Mutating an antibody Fv against a putative pterin-4-alpha-carbinolamine dehydratase

The binder covers a short helix, the loop after it and part of the N-terminal stretch of a putative pterin-4-alpha-carbinolamine dehydratase from Betaproteobacteria. This surface mixes arginines and acidic residues with alanines, leucines and a phenylalanine.

Target: MSSSPSVPDDLSSLNCSRAAPRLSAADVARRLSFLPGWEHANDQLRKTFRFDDYYRSIGFVNALAWMANRQDHHPDLSVHYNRVVVTWSTHDAGGVTLNDCICAAKTEKLAT

Starting Fv: VH: EVQLVESGPALVKPTQTLTLTCSFSGFSLSKGLVEISWIRQPPGKALEWLALILIVRKKDYITYSSSLKTRLTISKDTSKSQVVLTMTNMDPVDTATYYCARNTFSIYIQGTIIDLWGRGTLVTVSS VL: QPVLTQPPSASGTPGQRVTISCSGSSSNIGDLSVSWYQQVPGTAPKLLIYGNDERPSGVPDRFSGSKSATSASLAISGLQSEDEADYYCAAYPDDDLDTWVFGGGTKLTVL

In silico complex, binder last:
């Protein structure tokens, strides 16, 4: 199968790009196999991250905001006392793009 | 060792329904992402893709060749590590070697390839 | 659905370089990830080139692939008698249909 040089085999190692096209449901599903706990529904990727308290929830939000700005791609957030609901989508594309999958994977790195 | 093995009848009469089974060893339908295609090749002719089933978590994504979709059904049996193709209303022009094949998704190329083929099974349609 | 067109045959002499083309007749092939399959007579196809130009382990480096906006190409340098086979290009279209398309195949003869 693989004969490539040693390259990243992790979505989080990629970077968002301009004008990423909308992925089909199957193409999103293929990438979901690398994104445990994420759900694809309503043309969005969504996961709830849980924390011990509000301070840690806000700390996660701040780290996520920093990452999102560097990628020039931003999520919708619902912030609660002990959890943050993170939603990725690409409005201009009308659904999920590769950028959303990349950023979901980068979001995972921030929560560990 | 990862293997795919096709099984089914060697001879089918016109109008009958063909049922082919692709059995896997060395991997499981319950692991992460699994994608299986069926491809046929009439004797001396080109490869023709028929259908695929993509299994991710608890959802199946199924696509058929547009020219044959009214005659094709693909399904899975996770407990037996099998994928099944049925093709209705067989005709002598459907005589071909039928292959099952594994598709693999690569993050590196952001695309899907066919990295493993079964040995194929010849199905002859004749009265 | 794009149609992938290949010449029906190609030939060369041992040691020479042969190129097999794969062109899209109904859409721009440049956005597609092209793979190539080798089929020795009497056997199942096997993957030869993927991602337009990547070579899996075990494939000799005399096989190479390339792609432009309108076509893909398989090149075989240092042609050998065992390279006599049928060669198929294939693509996975990135539209909403999620279907596979094979070219018509090229029968390579080593003279």
């Amino acid at each position: 199968m693989s004969s490539s040089p040693s390259v990243p085999d992790d979505l989080s190692s990629l970077n968002c790009s301009r004008a990423a096209p909308r992925l089909s449901a199957a193409d999103v599903a293929r990438r979901l196999s690398f994104l445990p706990g994420w759900e694809h529904a309503n043309d969005q990727l969504r996961k709830t991250f849980r924390f011990d308290d509000y301070y840690r929830s806000i700390g996660f939000v701040n780290a996520l905001a920093w990452m999102a700005n560097r990628q020039d791609h931003h999520p919708d957030l619902s912030v609660h006392y002990n959890r943050v609901v993170v939603t990725w989508s690409t409005h201009d594309a009308g659904g999920v793009t590769l950028n959303d999958c990349i950023c979901a994977a980068k979001t995972e790195k921030l929560a560990t | 060792e990862v293997q795919l093995v096709e099984s089914g009848p060697a001879l089918v009469k016109p109008t009958q329904t063909l049922t082919l089974t692709c059995s896997f060893s060395g991997f499981s339908l319950s692991k992460g992402l699994v994608e299986i295609s069926w491809i046929r090749q009439p004797p001396g002719k080109a490869l023709e893709w028929l259908a695929l089933i993509l299994i991710v978590r608890k959802k199946d994504y199924i696509t058929y060749s547009s020219s044959l979709k009214t005659r094709l059904t693909i399904s899975k049996d996770t407990s037996k590590s099998q994928v099944v193709l049925t093709m209705t209303n067989m005709d002598p022009v459907d005589t071909a070697t039928y292959y099952c094949a594994r598709n693999t998704f690569s993050i590196y190329i952001q695309g899907t390839i066919i990295d493993l083929w079964g040995r194929g099974t010849l199905v002859t349609v004749s009265s | 659905q794009p149609v992938l067109t290949q010449p029906p045959s190609a030939s060369g002499t041992p040691g020479q370089r042969v190129t097999i083309s794969c062109s899209g007749s109904s859409s721009n092939i440049g956005d597609l990830s092209v793979s190539w399959y080798q089929q020795v007579p009497g056997t199942a196809p096997k993957l030869l080139i993927y991602g337009n130009d990547e070579r899996p382990s075990g494939v000799p480096d005399r096989f190479s692939g390339s792609k432009s906006a309108t076509s893909a190409s398989l090149a075989i340098s240092g042609l050998q008698s065992e390279d006599e086979a049928d060669y198929y290009c294939a693509a996975y279209p990135d539209d909403d249909l999620d279907t596979w398309v094979f070219g018509g195949g090229t029968k390579l003869t080593v003279l």

Structures and outcomes alike are computed predictions, with nothing measured. H: and L: mark the binder's heavy and light chains, numbered sequentially rather than by an antibody scheme; unprefixed residues are the target's. Each step mutates the running best.

1. H:Gly32 to His and L:Pro56 to Ser change residues that graze Ser33 and Ser3, respectively. The variant scores about level with the start, which remains the running best. The histidine still only grazes Ser33, the serine makes no lasting contact, and H:Ile107 reaches Asp10 without evident benefit.

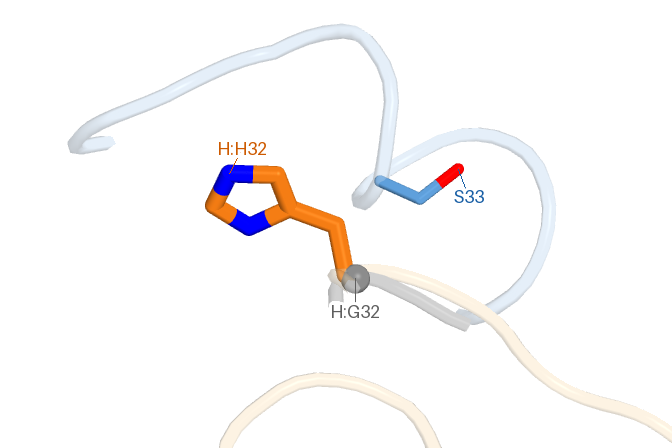
H:Gly32 to His beside Ser33, with the old side chain gray, the new one orange and the target blue. Here and below, any dashes link polar atoms that lie close in one sampled model; the text goes by what most predictions agree on, which may be fewer bonds.

2. L:Pro56 to Ala and L:Pro93 to Leu replace one proline that brushes Ser3 and another with no stable contact. The pair comes out ahead in the prediction and is carried forward. Neither new residue holds the target, although H:Thr112 now meets Arg30. Removing the prolines may help indirectly by letting the loops settle differently.

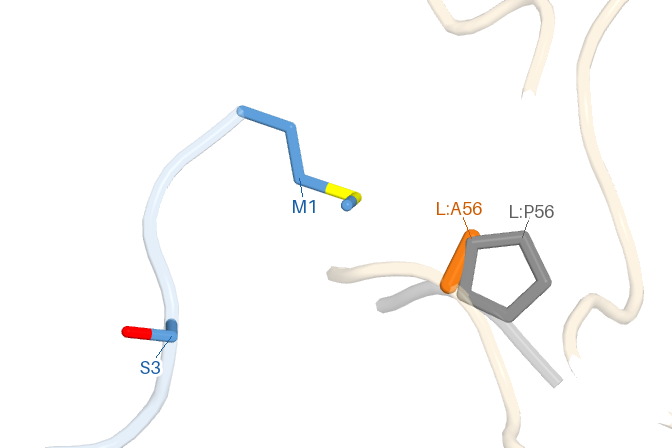
L:Pro56 to Ala, with Met1 and Ser3.

3. H:Leu33 to Gly removes a side chain lying against Arg30 and Ser33, while H:Ser106 to Ile changes a residue without lasting contact. This scores below the running best. The glycine loses contact, and the isoleucine touches Pro5 and Val7 and forms a backbone hydrogen bond with Arg31. The binder shifts and H:Gln110 loses Arg31 and Leu98, which may outweigh the gains.

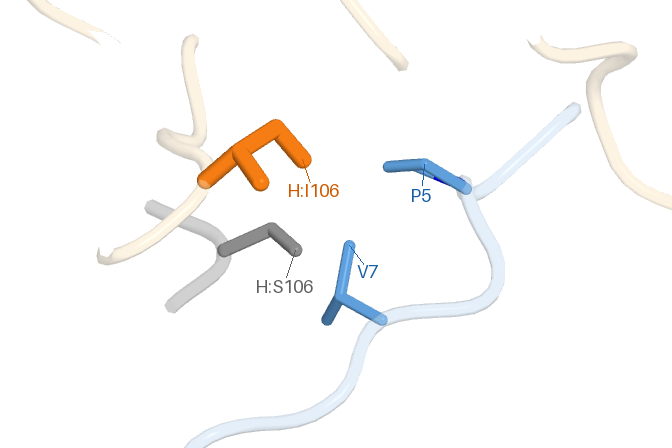
H:Ser106 to Ile, with Pro5 and Val7.

4. H:Glu35 to Thr, H:Ile107 to Leu, H:Asp115 to Pro and L:Tyr50 to Phe come together. The glutamate forms a salt bridge with Arg30, the isoleucine contacts Asp9, Asp10, Leu11 and Phe34, and the aspartate hydrogen-bonds to the Met1 backbone; the framework tyrosine has no regular partner. The variant falls far behind in the prediction and cannot be placed reliably. Losing the salt bridge is one plausible cause.

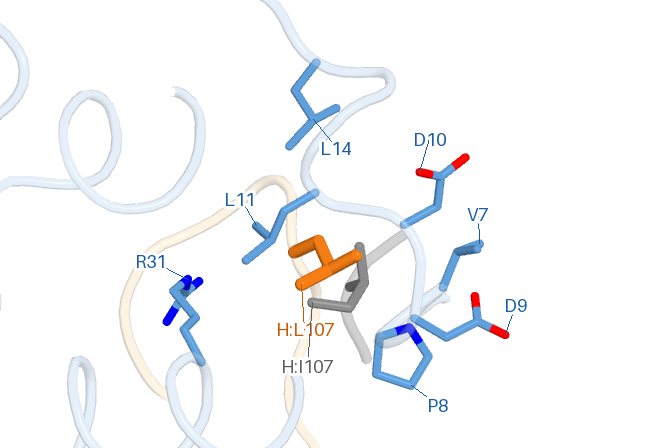
H:Ile107 to Leu, with Asp9, Asp10 and Leu11.

5. H:Gly32 to Pro and H:Leu33 to Gly accompany L:Tyr92 to His and L:Asp95 to Gly. Beforehand, H:Gly32 has no lasting contact, H:Leu33 touches Arg30 and Ser33, L:Tyr92 hydrogen-bonds to Arg30, and L:Asp95 skims Ser24. The set scores above the running best, and all four are kept. H:Pro32 rests against Ser33 and Phe34, while H:Gly33 and L:Gly95 make backbone hydrogen bonds to Ser33 and Asp27, respectively. L:His92 only grazes Arg30, which gains a salt bridge with L:Asp98. The glycines may allow a closer approach, but no single mutation can be credited, and H:Leu33 to Gly also featured in the setback of step 3.

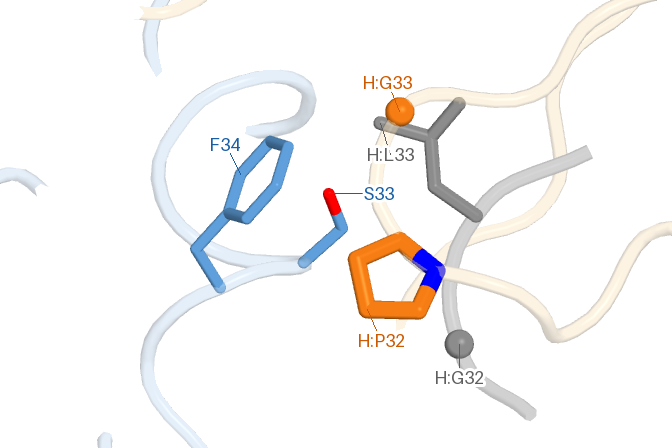
H:Leu33 to Gly and H:Gly32 to Pro beside Ser33 and Phe34, with the old binder laid onto the new pose.

6. H:Gly33 to Glu, H:Tyr61 to Glu, H:Phe105 to Val and H:Tyr108 to Phe span the heavy-chain loops. The glycine bonds to Ser33; H:Tyr61 covers Ala25, Ala26 and Ala29; H:Phe105 lies against Arg30, Arg31 and Phe34; and H:Tyr108 touches Val7. The result scores far below the running best, with no dependable placement. Stripping two aromatic rings from the helix probably costs much of the packing.

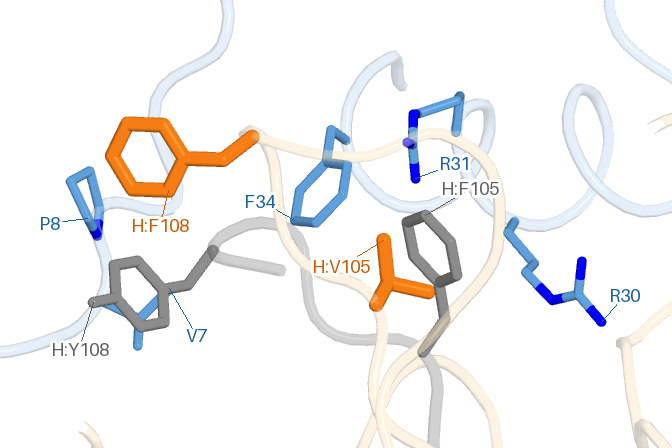
H:Phe105 to Val and H:Tyr108 to Phe, with Val7, Arg30, Arg31 and Phe34.

7. H:Pro32 to Asn and H:Gly33 to Ile alter the pair at Ser33, H:Ile107 to Leu the residue against Asp9 through Leu11 and Phe34, and L:Gly95 to Ser the partner of Asp27. They come out behind in the prediction. The asparagine hydrogen-bonds to the Ser33 backbone and H:Ile33 touches Arg30 and Ser33, while the leucine loses Asp9. Both glycines' backbone bonds disappear, a likely cost.

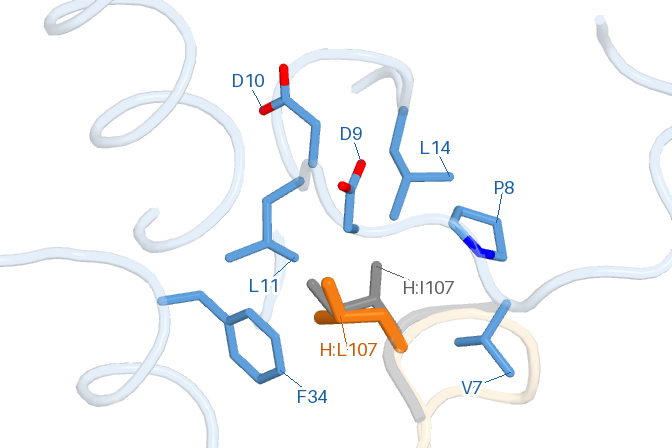
H:Ile107 to Leu, with Asp9, Asp10, Leu11 and Phe34.

8. H:Val56 to Leu enlarges a residue touching Ala29, Leu32 and Ser33. With it come H:Ile107 to Met by Leu11 and Phe34, H:Tyr108 to Phe at Val7, and L:Gly95 to Asn at Asp27. The combination scores below the running best. In a shifted pose the methionine reaches Pro8, but the leucine keeps only Ala29, the phenylalanine leaves Val7, and the bonds to Ser33 and Asp27 go. Added bulk may spoil the fit along the helix.

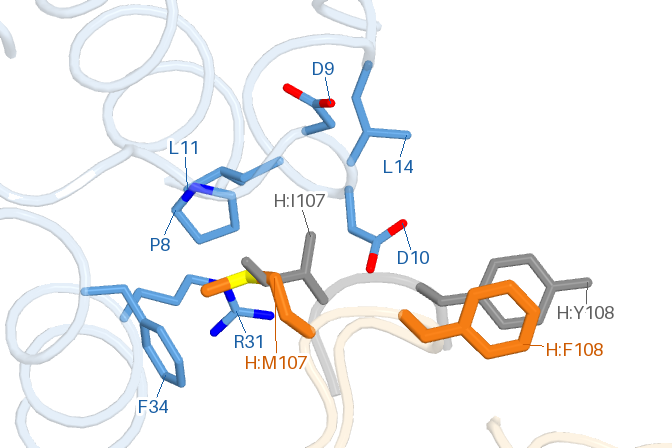
H:Ile107 to Met and H:Tyr108 to Phe, with Pro8, Asp10, Leu11 and Phe34.

9. H:Pro32 to Phe, H:Leu54 to Glu, H:Arg57 to Leu and L:Asp98 to Ser are combined. The proline touches Ser33 and Phe34, and both H:Leu54 and L:Asp98 engage Arg30. H:Arg57 hydrogen-bonds to the backbone of Leu32, Leu35 and Trp38 and pairs with Glu39. The prediction puts this variant far behind, its position uncertain. Leucine cannot supply the arginine's polar bonds, nor serine a salt bridge, and both losses probably matter.

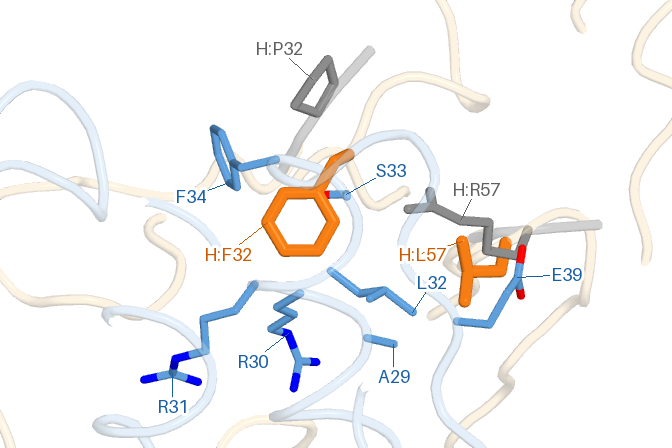
H:Arg57 to Leu and H:Pro32 to Phe near Leu32, Ser33, Phe34 and Glu39, with the variant laid onto the earlier pose.

10. H:Gly33 to Leu, H:Glu35 to Asp, H:Leu52 to Phe and H:Tyr61 to Asn affect, in turn, the Ser33 bond, an Arg30 salt bridge, a glancing Arg30 contact and the cover over the helix alanines. The design scores far below the running best, and no trustworthy pose emerges. Aspartate may be too short for Arg30, and asparagine too small and polar for the alanines.

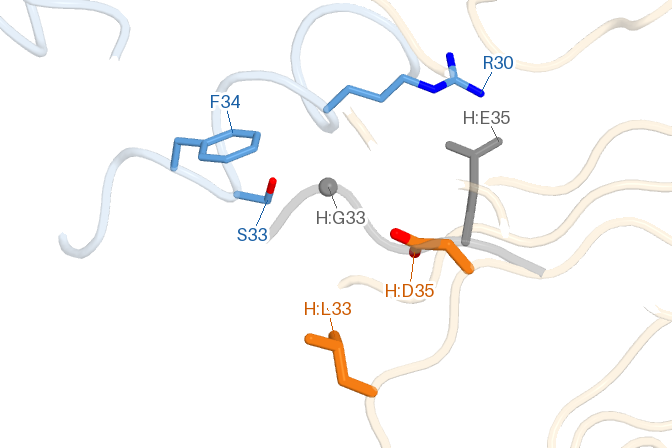
H:Gly33 to Leu and H:Glu35 to Asp near Arg30, Ser33 and Phe34, with the variant laid onto the earlier pose.

11. H:Val56 to Arg and H:Tyr61 to Glu change residues that meet around Ala29, while H:Thr112 to Gly and L:Gly95 to Ser change one brushing Arg30 and one bonded to Asp27. This comes out far behind in the prediction, without a reliable arrangement. Charged groups likely sit poorly on the alanine patch, which offers them no partners.

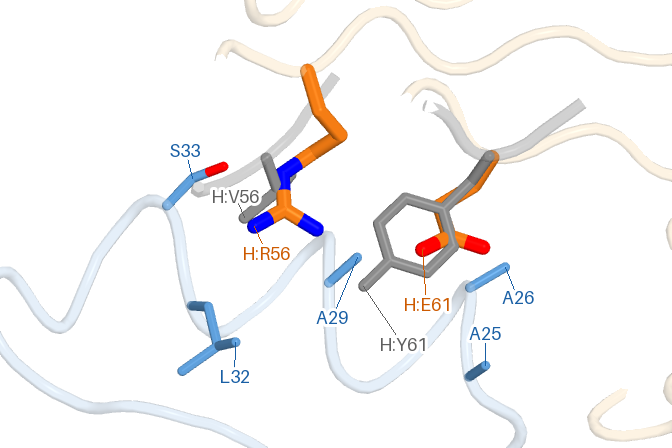
H:Val56 to Arg and H:Tyr61 to Glu, with Ala25, Ala26, Ala29 and Leu32.

12. H:Phe105 to Ala removes the ring against Arg30, Arg31 and Phe34, alongside H:Pro32 to Ala at Ser33 and Phe34, H:Tyr108 to Ile at Val7, and L:Gly95 to His at Asp27. Together they score far below the running best. The binder moves, bringing the isoleucine to Asp9 and the histidine to Pro21. Neither alanine reaches Phe34, suggesting that the lost hydrophobic contact matters.

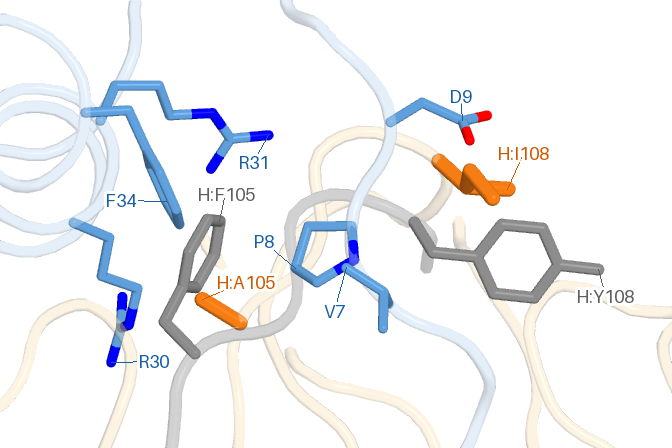
H:Phe105 to Ala and H:Tyr108 to Ile, with Val7, Asp9, Arg30 and Phe34.

13. H:Pro32 to Leu and L:Gly95 to Val enlarge the residue against Ser33 and Phe34 and the one bonded to Asp27. The pair comes out behind in the prediction. The leucine retains only Ser33, the valine has no stable contact, and H:Gly33 loses its bond as the pose shifts. Either larger side chain could be unseating the loops.

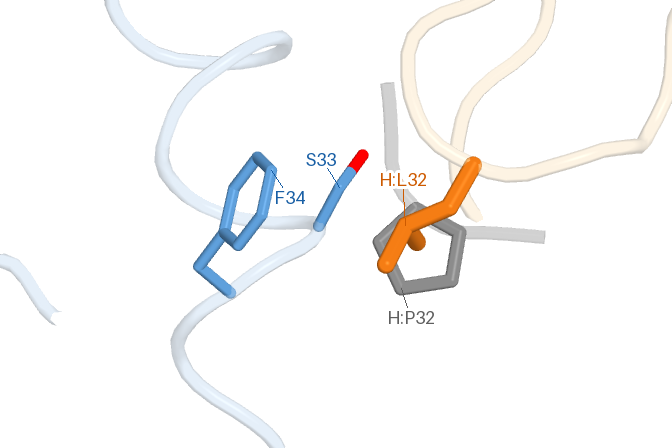
H:Pro32 to Leu, with Ser33 and Phe34.

14. L:Glu54 to Lys reverses a charge without lasting target contact, and L:Gly95 to Ser changes the partner of Asp27. The variant scores below the running best. The lysine stays unengaged, the serine merely skims Arg22, Ser24 and Asp27, and the shifted binder loses the H:Gly33 bond. This points to a preference for L:Gly95, though a charge effect is not excluded.

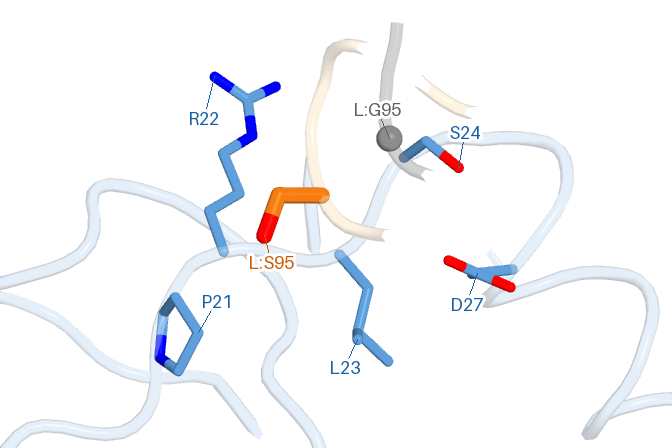
L:Gly95 to Ser, with Arg22, Ser24 and Asp27.

15. The mutations are H:Pro32 to Trp at Ser33 and Phe34, H:Glu35 to Gln at Arg30, H:Val56 to Asn at Ala29, Leu32 and Ser33, and H:Tyr108 to Leu at Val7. In the prediction they come out behind. The tryptophan touches Leu32, Ser33 and Pro36, and the glutamine hydrogen-bonds to Arg30, but the asparagine and leucine largely disengage. The pose shifts, and a new salt bridge from H:Lys58 to Glu39 apparently fails to offset the losses.

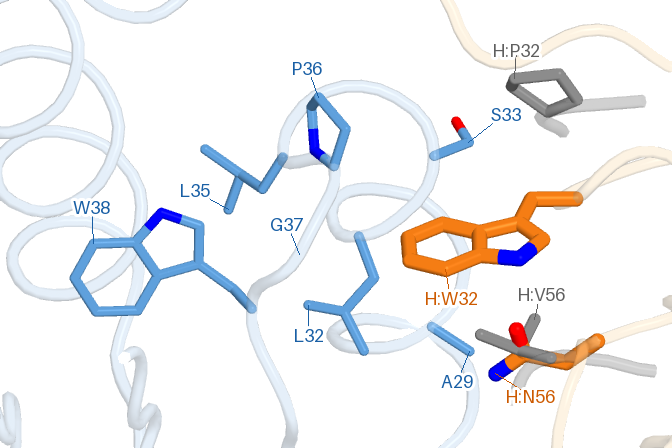
H:Pro32 to Trp and H:Val56 to Asn, with Ala29, Leu32, Ser33 and Pro36.

16. H:Leu52 to Lys and H:Leu54 to Lys replace residues that respectively graze and rest against Arg30, joined by H:Tyr108 to Trp at Val7 and L:Asp96 to Gly at a faint Ser24 contact. The result scores far below the running best. The tryptophan touches Val7 and Pro8 and the glycine makes no stable contact, while both lysines sit near Arg30. Repulsion between these positive charges plausibly drives the accompanying shift, in which H:Val56 loses Ala29 and Leu32.

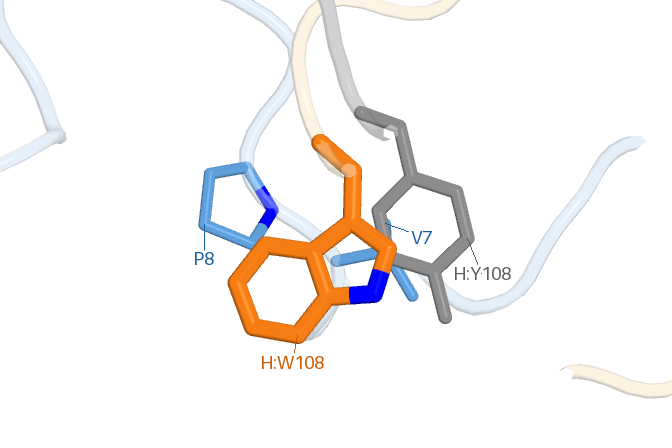
H:Tyr108 to Trp, with Val7 and Pro8.

The overall best is the design from step 5, which scores far above the start and has a confidently predicted interface. It carries H:Gly32 to Pro, H:Leu33 to Gly, L:Pro56 to Ala, L:Tyr92 to His, L:Pro93 to Leu and L:Asp95 to Gly.

Final Fv: VH: EVQLVESGPALVKPTQTLTLTCSFSGFSLSKPGVEISWIRQPPGKALEWLALILIVRKKDYITYSSSLKTRLTISKDTSKSQVVLTMTNMDPVDTATYYCARNTFSIYIQGTIIDLWGRGTLVTVSS VL: QPVLTQPPSASGTPGQRVTISCSGSSSNIGDLSVSWYQQVPGTAPKLLIYGNDERASGVPDRFSGSKSATSASLAISGLQSEDEADYYCAAHLDGDLDTWVFGGGTKLTVL

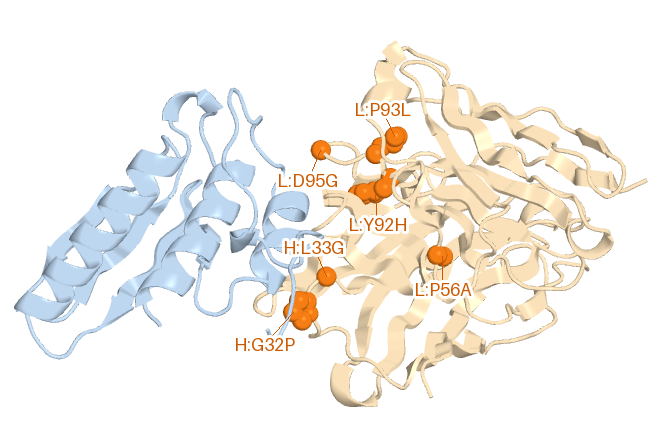
The final complex, with the target pale blue, the binder pale orange and side chains differing from the start as orange spheres.

The predictions favor acidic partners for Arg30, as in H:Glu35 and L:Asp98, and a long, positive hydrogen-bond donor, H:Arg57, for Glu39 and the backbone at the helix end. They favor aromatic rings over the alanines (H:Tyr61) and against Arg30, Arg31 and Phe34 (H:Phe105), flanked by the aliphatic H:Leu54, H:Val56 and H:Ile107. H:Tyr108 at Val7 and H:Gln110 at Arg31 extend the interface. Compact residues suit the closest approaches: H:Pro32 together with H:Gly33, and L:Gly95.

They disfavor positive charge beside Arg30, charged or small polar residues over the alanines, a smaller replacement for H:Phe105 and added bulk at the two glycines. Because every step changes several residues, each single-position preference remains an inference.